Editing a nanobody against a phage tail assembly protein

The target is a phage tail assembly protein from the Rhizobium/Agrobacterium group.

Target sequence: MPDIDFSDYEPLADGASSADHAGDAAGPRIEALEPTAGERSYVLLAPRRVDGEPLRRITLRALTQQDLDDVANGEIASRRLLLCRLAGLHPDIIRSLIWPDSEAIHQMFIDMLPDFLKD

Starting nanobody, numbered sequentially along the chain: QVQLVESGGGPVEAGGSLRLSCAASGRTSGVLVMAWFRQAPGKEREFLSVLYLGSGKTSIADSVKGRFTMSRDPAKITVYLQMNGLKPEDTAVYYCAAGGLKTLFKIPQGDAYDDWGQGTQVTVSS

Predicted starting complex, target first:
């Protein structure tokens, strides 16, 4: 195990409740009481239709410690992939945006990052 | 800071194999990745591979994919570069580098790494 492995200190085991222990390796069940906390949204100048449904607004959820761990562990290797993960959108959707919308979304995303990831 | 010591270099015949080691010591708590680079005479430094210490995940540059693999000693901060099928064009000084938070998203960029070893010479004879 690498010396920065956090598996021995899974924070989920110590204060969270879990009722379904048949596969307790999964840890406690956790849900956000304020699921929109820290979100940022942008209304598109040029809305898209994605699989028949209108897309008029892109919302980036707040970064979590797990997101940062995934960056540090190589599971998320680029800013673009992190952006798509926070948006919950396929990369092709981001690529389809007109330039002013794309630039606004990327600026919003950069403003949400911890300093060590901004460059 | 972090001290990095490479070993395992030397002369080898074409088609042969070598295993390089890099041992990290000192203030290693901020180290998140370790990487191998090489520099041949008159050429720019070339990224070869990275290992993410937290996950053990590795990434290998296309130029050496299938011939080189990177691994880690699970008990300590020591990484290895296994080099198989060596060719004369693999002749270079091989460097180990350690990176932290600022290195993330900049893995192939040598100037993003905080600490470097002294290098070990690999010479592949035809």
């Amino acid at each position: 195990m690498p010396d920065i492995d956090f598996s021995d200190y899974e924070p989920l085991a110590d204060g969270a409740s879990s009722a379904d222990h048949a596969g307790d390796a999964a840890g406690p069940r956790i849900e956000a009481l304020e699921p929109t906390a820290g979100e940022r949204s942008y209304v598109l100048l040029a809305p898209r239709r994605v699989d028949g449904e209108p897309l008029r607004r892109i919302t980036l959820r707040a970064l979590t410690q797990q997101d940062l761990d995934d960056v540090a562990n190589g599971e998320i290797a680029s800013r673009r992939l992190l952006l798509c993960r926070l948006a919950g959108l396929h990369p092709d959707i981001i690529r389809s945006l007109i330039w002013p919308d794309s630039e606004a979304i990327h600026q919003m995303f950069i403003d949400m990052l911890p300093d060590f990831l901004k460059d | 800071q972090v001290q990095l010591v490479e070993s395992g270099g030397g002369p080898v015949e074409a088609g042969g194999s070598l295993r390089l080691s890099c041992a990290a010591s000192g203030r290693t708590s901020g180290v998140l990745v370790m990487a191998w680079f090489r520099q041949a005479p008159g050429k720019e430094r070339e990224f070869l591979s990275v290992l993410y210490l937290g996950s053990g995940k590795t990434s290998i540059a296309d130029s050496v994919k299938g011939r080189f693999t990177m691994s880690r000693d699970p008990a300590k901060i020591t990484v290895y570069l296994q080099m198989n099928g060596l060719k004369p064009e693999d002749t270079a000084v091989y460097y180990c580098a350690a990176g932290g938070l600022k290195t993330l998203f900049k893995i192939p960029q040598g100037d993003a790494y905080d600490d470097w070893g002294q290098g070990t010479q690999v010479t592949v004879s035809s």

All structures and binding outcomes here are computer predictions, not measurements.

Q: Is a binder with asparagine in place of Ser29 and tyrosine in place of Phe105 predicted to improve on the starting sequence?

A: No, it is a large step backward, and no reliable binding pose emerges. Ser29, in the binder's CDR1 loop, has no lasting target contact. Phe105, in CDR3, nestles against the target's Val71, Ala77, Ser78, Arg79, Leu82 and Leu117. Tyrosine's hydroxyl may fit poorly in this largely nonpolar pocket, though the two edits cannot be judged apart. The starting design remains the parent sequence, on which the next step builds.

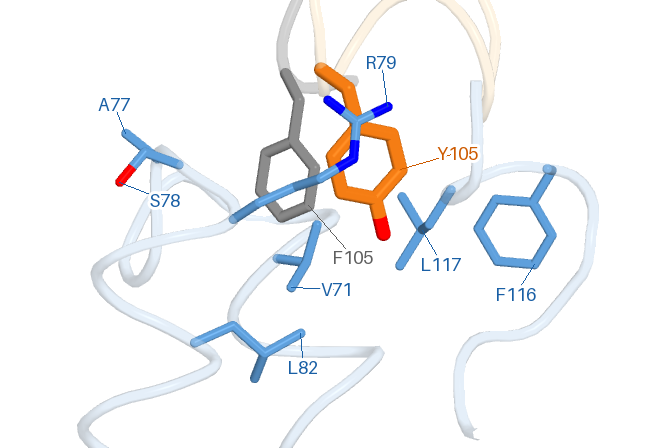
Tyrosine in place of Phe105, overlaid on the parent pose near the target's Val71, Leu82 and Leu117, with the old side chain gray, the new one orange and target residues blue. Dashes in these pictures mark polar contacts in a single prediction; the description keeps to bonds found in a majority of the models.

Q: Is it true that leucine in place of Tyr52, with asparagine in place of Gly54, would leave binding unaffected?

A: No, predicted binding drops sharply. In the parent sequence, these CDR2 residues face a turn in the target: Tyr52 lies against Asn73 and Gly74, and Gly54 brushes Asn73. The variant's placement is too uncertain to read contacts from. Leucine lacks a flat ring to lay over the exposed backbone at a glycine, which may explain the loss.

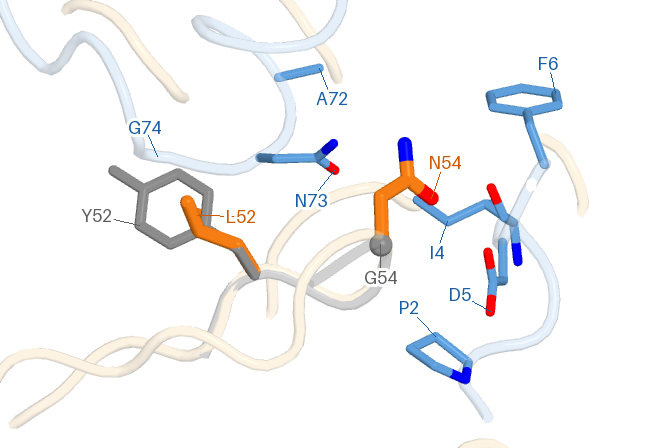
Leucine in place of Tyr52 and asparagine in place of Gly54, overlaid on the parent pose near the target's Ala72, Asn73 and Gly74.

Q: Do tyrosine in place of Leu101 and alanine in place of Phe105 do anything to binding?

A: Yes, they are predicted to weaken it greatly, leaving no dependable pose. The binder's Leu101, in CDR3, originally rests on the target's Phe116. Alanine at 105 would leave most of the phenylalanine's pocket empty, a likely cause, although the bulkier residue at 101 could contribute.

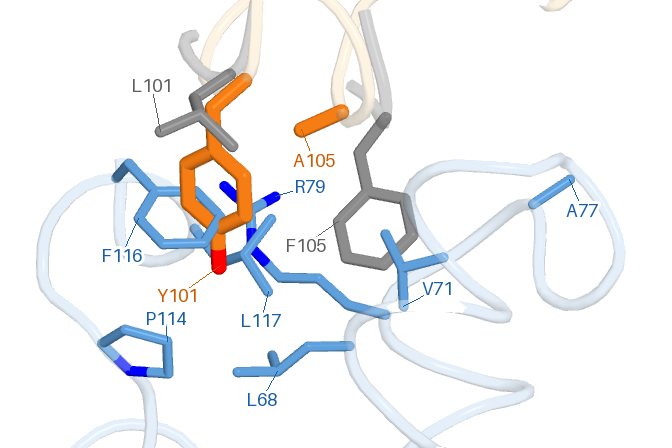
Alanine in place of Phe105 and tyrosine in place of Leu101, overlaid on the parent pose near the target's Val71, Phe116 and Leu117.

Q: True or false: relative to the parent sequence, arginine in place of Gly54 would favor binding.

A: True, according to the prediction. Where glycine only grazes the target's Asn73, arginine lightly touches Asp69, Ala72 and Asn73, and the binder shifts. A positive charge may suit this acidic target, but such faint contacts do not fully explain the gain. The parent sequence now carries Arg54.

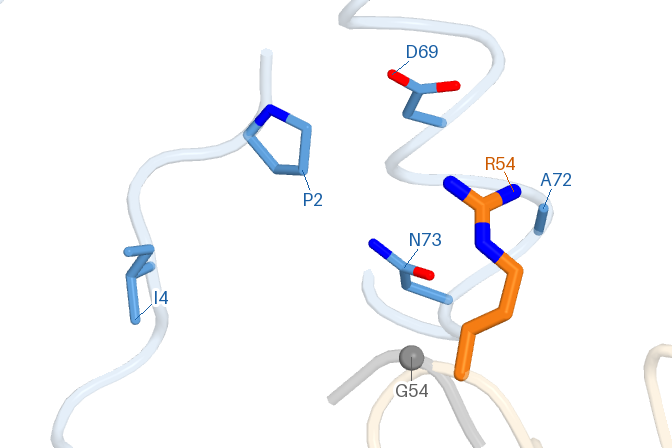
Arginine in place of Gly54, with the target's Asp69, Ala72 and Asn73.

Q: Do glutamate in place of Ser29 and lysine in place of Leu101 disrupt association with the target?

A: No, they are predicted to promote it. Position 29 stays clear of the target, while the binder's Lys101 leans on the target's Phe116 as leucine does, in a shifted pose. Lysine's hydrocarbon stem can cover a ring while its charged tip stays in water. The contacts do not reveal which edit helps, and both join the parent sequence.

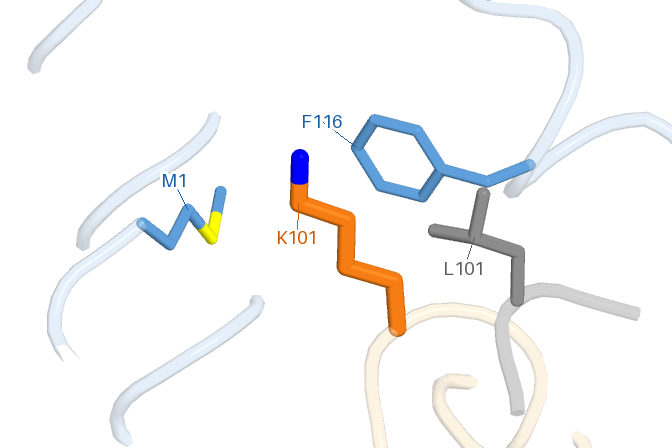
Lysine in place of Leu101, with the target's Met1 and Phe116.

Q: Would isoleucine in place of Leu53 and asparagine in place of Ser55 improve on the parent sequence?

A: No, the model ranks this a step backward. The binder's Ser55, in CDR2, sits against the target's Asn73 and hydrogen-bonds to its backbone. Asn55 keeps both interactions and adds a hydrogen bond to Glu75. Ile53 reaches the target's Phe6, whereas Leu53 has no regular partner. The pose shifts, and the added contacts leave the decline unexplained. Neither edit is kept.

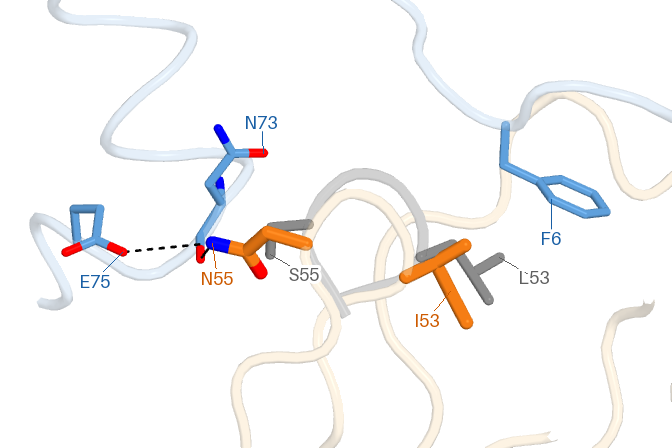
Asparagine in place of Ser55 and isoleucine in place of Leu53, with the target's Phe6, Asn73 and Glu75.

Q: Is it true that aspartate in place of Leu104 and tyrosine in place of Phe105 would leave binding unchanged?

A: No, predicted binding falls steeply, and the model cannot place the binder with confidence. The binder's Leu104 normally covers the target's Val71 and Ala72, beside the Phe105 pocket. Burying a charge and a hydroxyl on this greasy surface would probably be costly, since both must shed water.

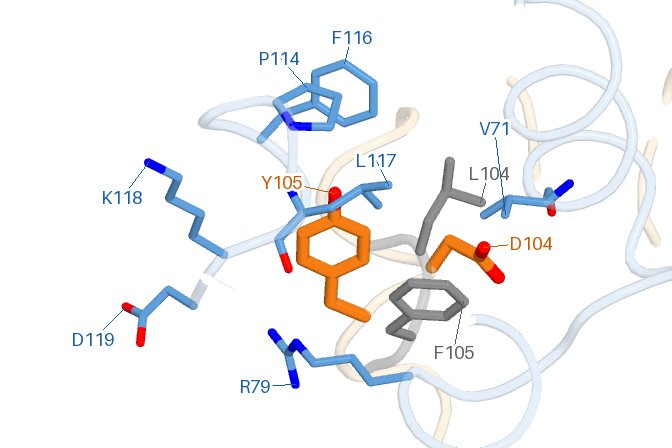
Tyrosine in place of Phe105 and aspartate in place of Leu104, overlaid on the parent pose near the target's Val71, Arg79 and Leu117.

Q: Do aspartate in place of Tyr52 and asparagine in place of Ser55 affect binding at all?

A: Yes, they weaken it severely in the prediction, with no trustworthy pose. Both positions normally hold the target's turn at Asn73. Asn55 is compatible with a bound pose in step 6, so suspicion falls mainly on Asp52, which replaces the ring over Asn73 and Gly74 with a short, charged group.

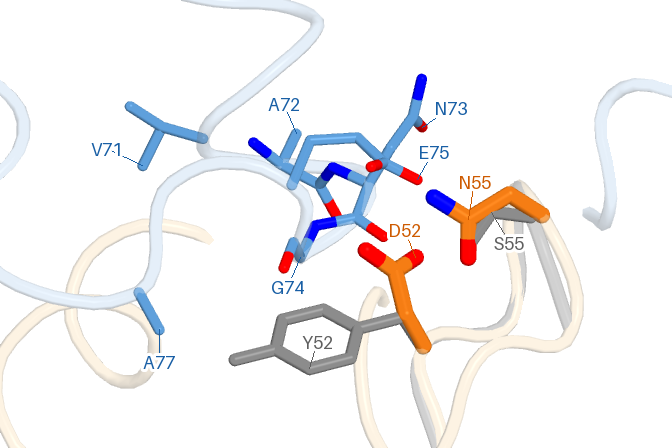
Aspartate in place of Tyr52 and asparagine in place of Ser55, overlaid on the parent pose near the target's Asn73, Gly74 and Glu75.

Q: True or false: tyrosine in place of Leu53 and proline in place of Leu104 would favor binding.

A: False; they are predicted to disfavor it strongly. The binder adopts a different pose, in which Pro104 meets the target's Phe6 instead of Val71 and Ala72. Tyr53, like the leucine before it, has no persistent contact. Proline restricts the backbone and has less reach than leucine, so it may unseat this part of CDR3.

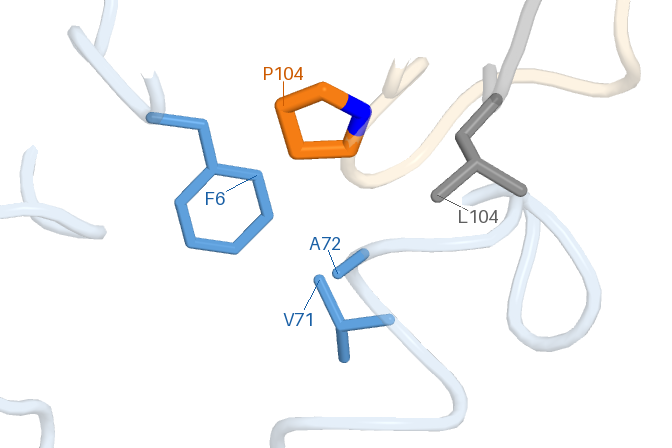
Proline in place of Leu104, with the old binder overlaid on the new pose, near the target's Phe6, Val71 and Ala72.

Q: Does threonine in place of Ser55 disrupt association with the target?

A: Yes, predicted association suffers. Threonine still touches the target's Asn73 and hydrogen-bonds to its backbone, so no lost contact accounts for this. The pose shifts, perhaps to accommodate the extra methyl group. The parent sequence keeps serine.

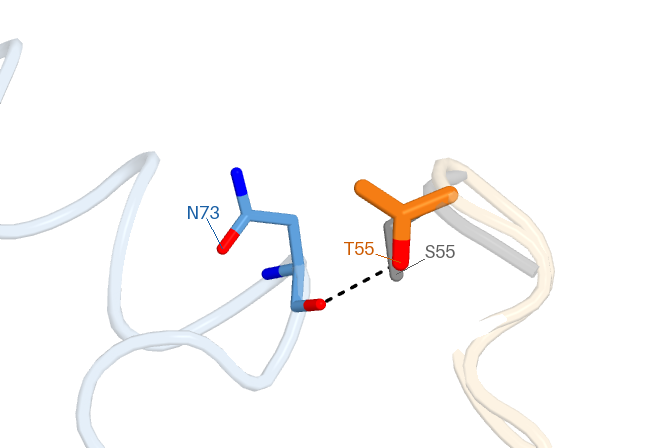
Threonine in place of Ser55, with the old binder overlaid on the new pose, beside the target's Asn73.

Q: Are phenylalanine in place of Arg54 and histidine in place of Ser55 predicted to be an improvement?

A: No, they are a major setback, without a convincing pose. In the parent sequence, Arg54 skims the target's Ala72 and Asn73, and Ser55 supplies the backbone hydrogen bond. Losing the positive charge could matter, as could crowding a ring into a position where even threonine fares worse than serine.

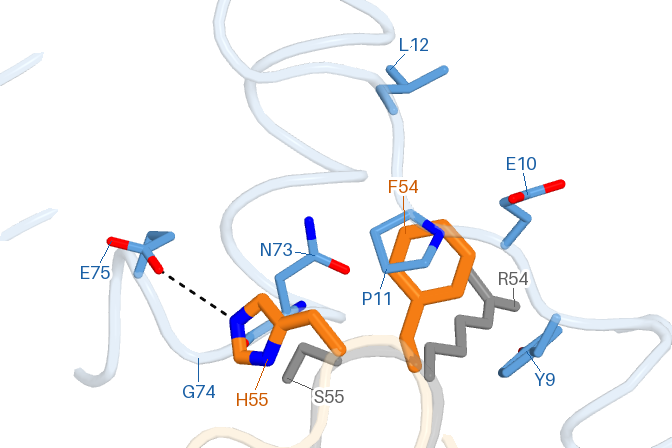
Phenylalanine in place of Arg54 and histidine in place of Ser55, with the target's Glu10, Pro11 and Asn73.

Q: Is it true that methionine in place of Glu29 and leucine in place of Tyr52 would make no difference to binding?

A: No, predicted binding drops a long way, and the pose becomes uncertain. The binder's Glu29 has no stable target contact to lose. Leu52 also appears in step 2, with a different companion edit and the same outcome, which points toward loss of the ring over the target's Asn73 and Gly74.

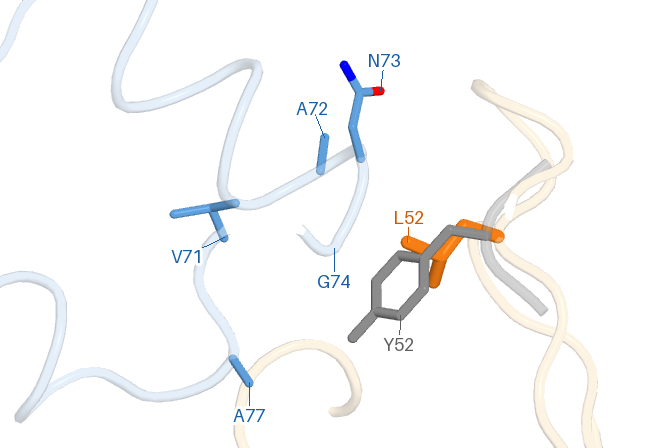
Leucine in place of Tyr52, with the target's Ala72, Asn73 and Gly74.

Q: Does asparagine in place of Tyr52 do anything to binding?

A: Yes, it weakens predicted binding drastically, and no credible pose remains. This single edit shows that position 52 matters in its own right. Asparagine can form hydrogen bonds, but apparently cannot replace tyrosine's broad contact with the target's Asn73 and Gly74.

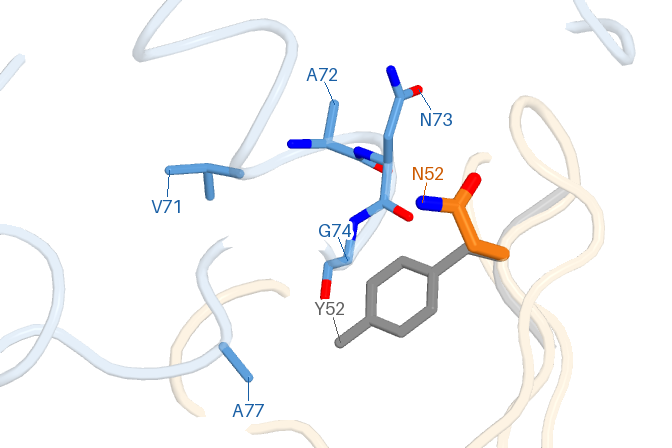
Asparagine in place of Tyr52, overlaid on the parent pose near the target's Asn73 and Gly74.

Q: True or false: tyrosine in place of Lys102 and aspartate in place of Pro108 would favor binding.

A: True, the prediction improves. Of these two CDR3 positions, 102 goes from a glancing touch on the target's Phe116 to firm contact, while 108 stays off the interface. Pairing two aromatic rings plausibly helps, though Asp108 could act through loop shape or charge. Both edits enter the parent sequence.

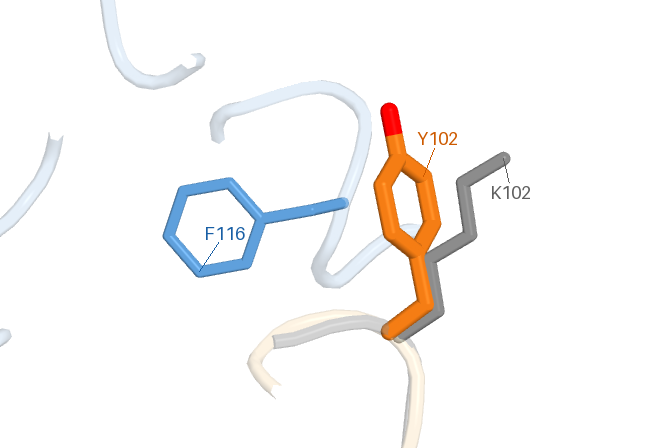
Tyrosine in place of Lys102, with the old binder overlaid on the new pose, beside the target's Phe116.

Q: Do phenylalanine in place of Tyr52 and asparagine in place of Tyr102 disrupt association with the target?

A: Yes, modelled association declines. Phe52 preserves the contacts with the target's Asn73 and Gly74, suggesting that the ring is what holds them. Asn102 only just reaches the target's Phe116. That lost packing is the likelier cause, although removing the hydroxyl at 52 may also cost something. The parent sequence keeps both tyrosines.

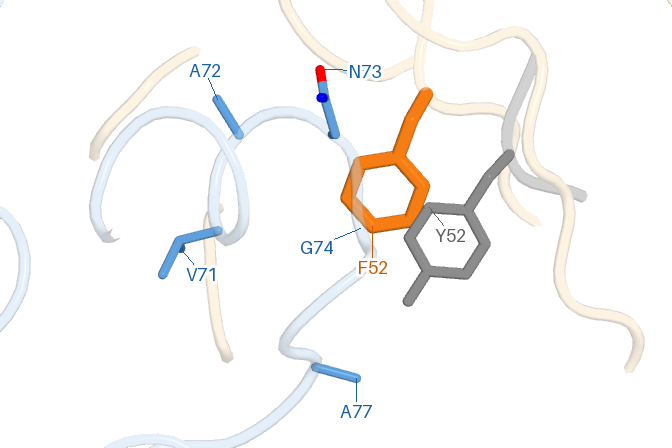
Phenylalanine in place of Tyr52, with the target's Ala72, Asn73 and Gly74.

Q: Would phenylalanine in place of Tyr52 and arginine in place of Phe105 improve on the parent sequence?

A: No, the predicted result is far poorer. Phe52 still covers the target's Asn73 and Gly74 and adds Ala72. Arg105 leaves the pocket, lying along the target's Phe116, Leu117 and Lys118 and hydrogen-bonding to the backbone of Asp115, Phe116 and Lys118. The pose shifts, and the binder's Lys106 loses contact with the target's Asp119. The new hydrogen bonds seem a poor exchange for a buried ring.

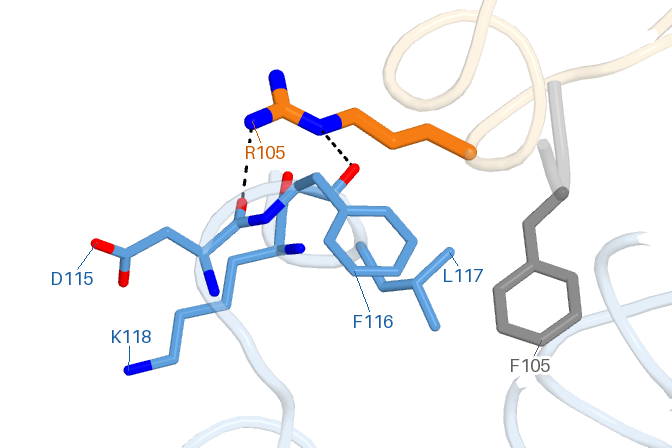
Arginine in place of Phe105, with the old binder overlaid on the new pose, near the target's Asp115, Phe116, Leu117 and Lys118.

The best design comes from step 14 and carries Glu29, Arg54, Lys101, Tyr102 and Asp108. It is predicted to bind far better than the starting nanobody, with moderate confidence in its modelled interface.

Final sequence: QVQLVESGGGPVEAGGSLRLSCAASGRTEGVLVMAWFRQAPGKEREFLSVLYLRSGKTSIADSVKGRFTMSRDPAKITVYLQMNGLKPEDTAVYYCAAGGKYTLFKIDQGDAYDDWGQGTQVTVSS

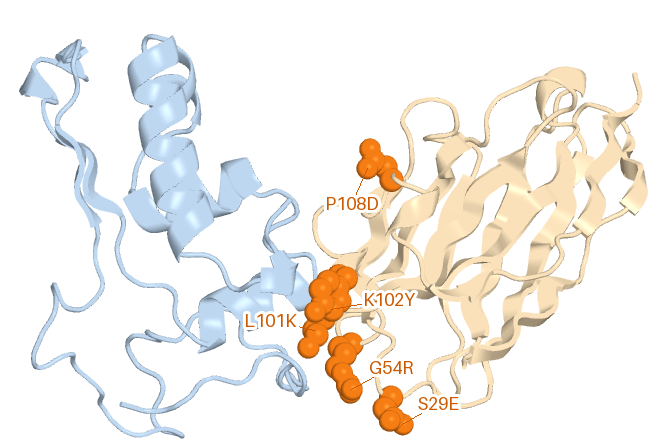
The whole final complex, with the target pale blue, the binder pale orange and side chains that differ from the start as orange spheres.

On CDR3, the predictions favor Phe105 in the target's pocket around Val71, Leu82 and Leu117, with nonpolar Leu104 over Val71 and Ala72. Every variant that changes either residue fares much worse, though each also carries a second edit. The target's Phe116 appears to suit aromatic Tyr102 together with Lys101, which also reaches the target's Phe6 in the final model. The binder's Lys106 still touches Asp119, but lacks its starting salt bridge there and lies near the like-charged Arg79.

On CDR2, the predictions favor an aromatic ring at 52 over the target's Asn73 and Gly74, and a small serine at 55 bonding to the Asn73 backbone, with Lys57 resting on Gly74. They also favor a long, positive side chain at 54, where the final model shows arginine forming a salt bridge with the target's Glu10 and lying against Pro11. They argue against losing the ring at 52, enlarging 55, putting charge or proline at 104, and making 105 smaller or more polar, even when an edit offers extra hydrogen bonds.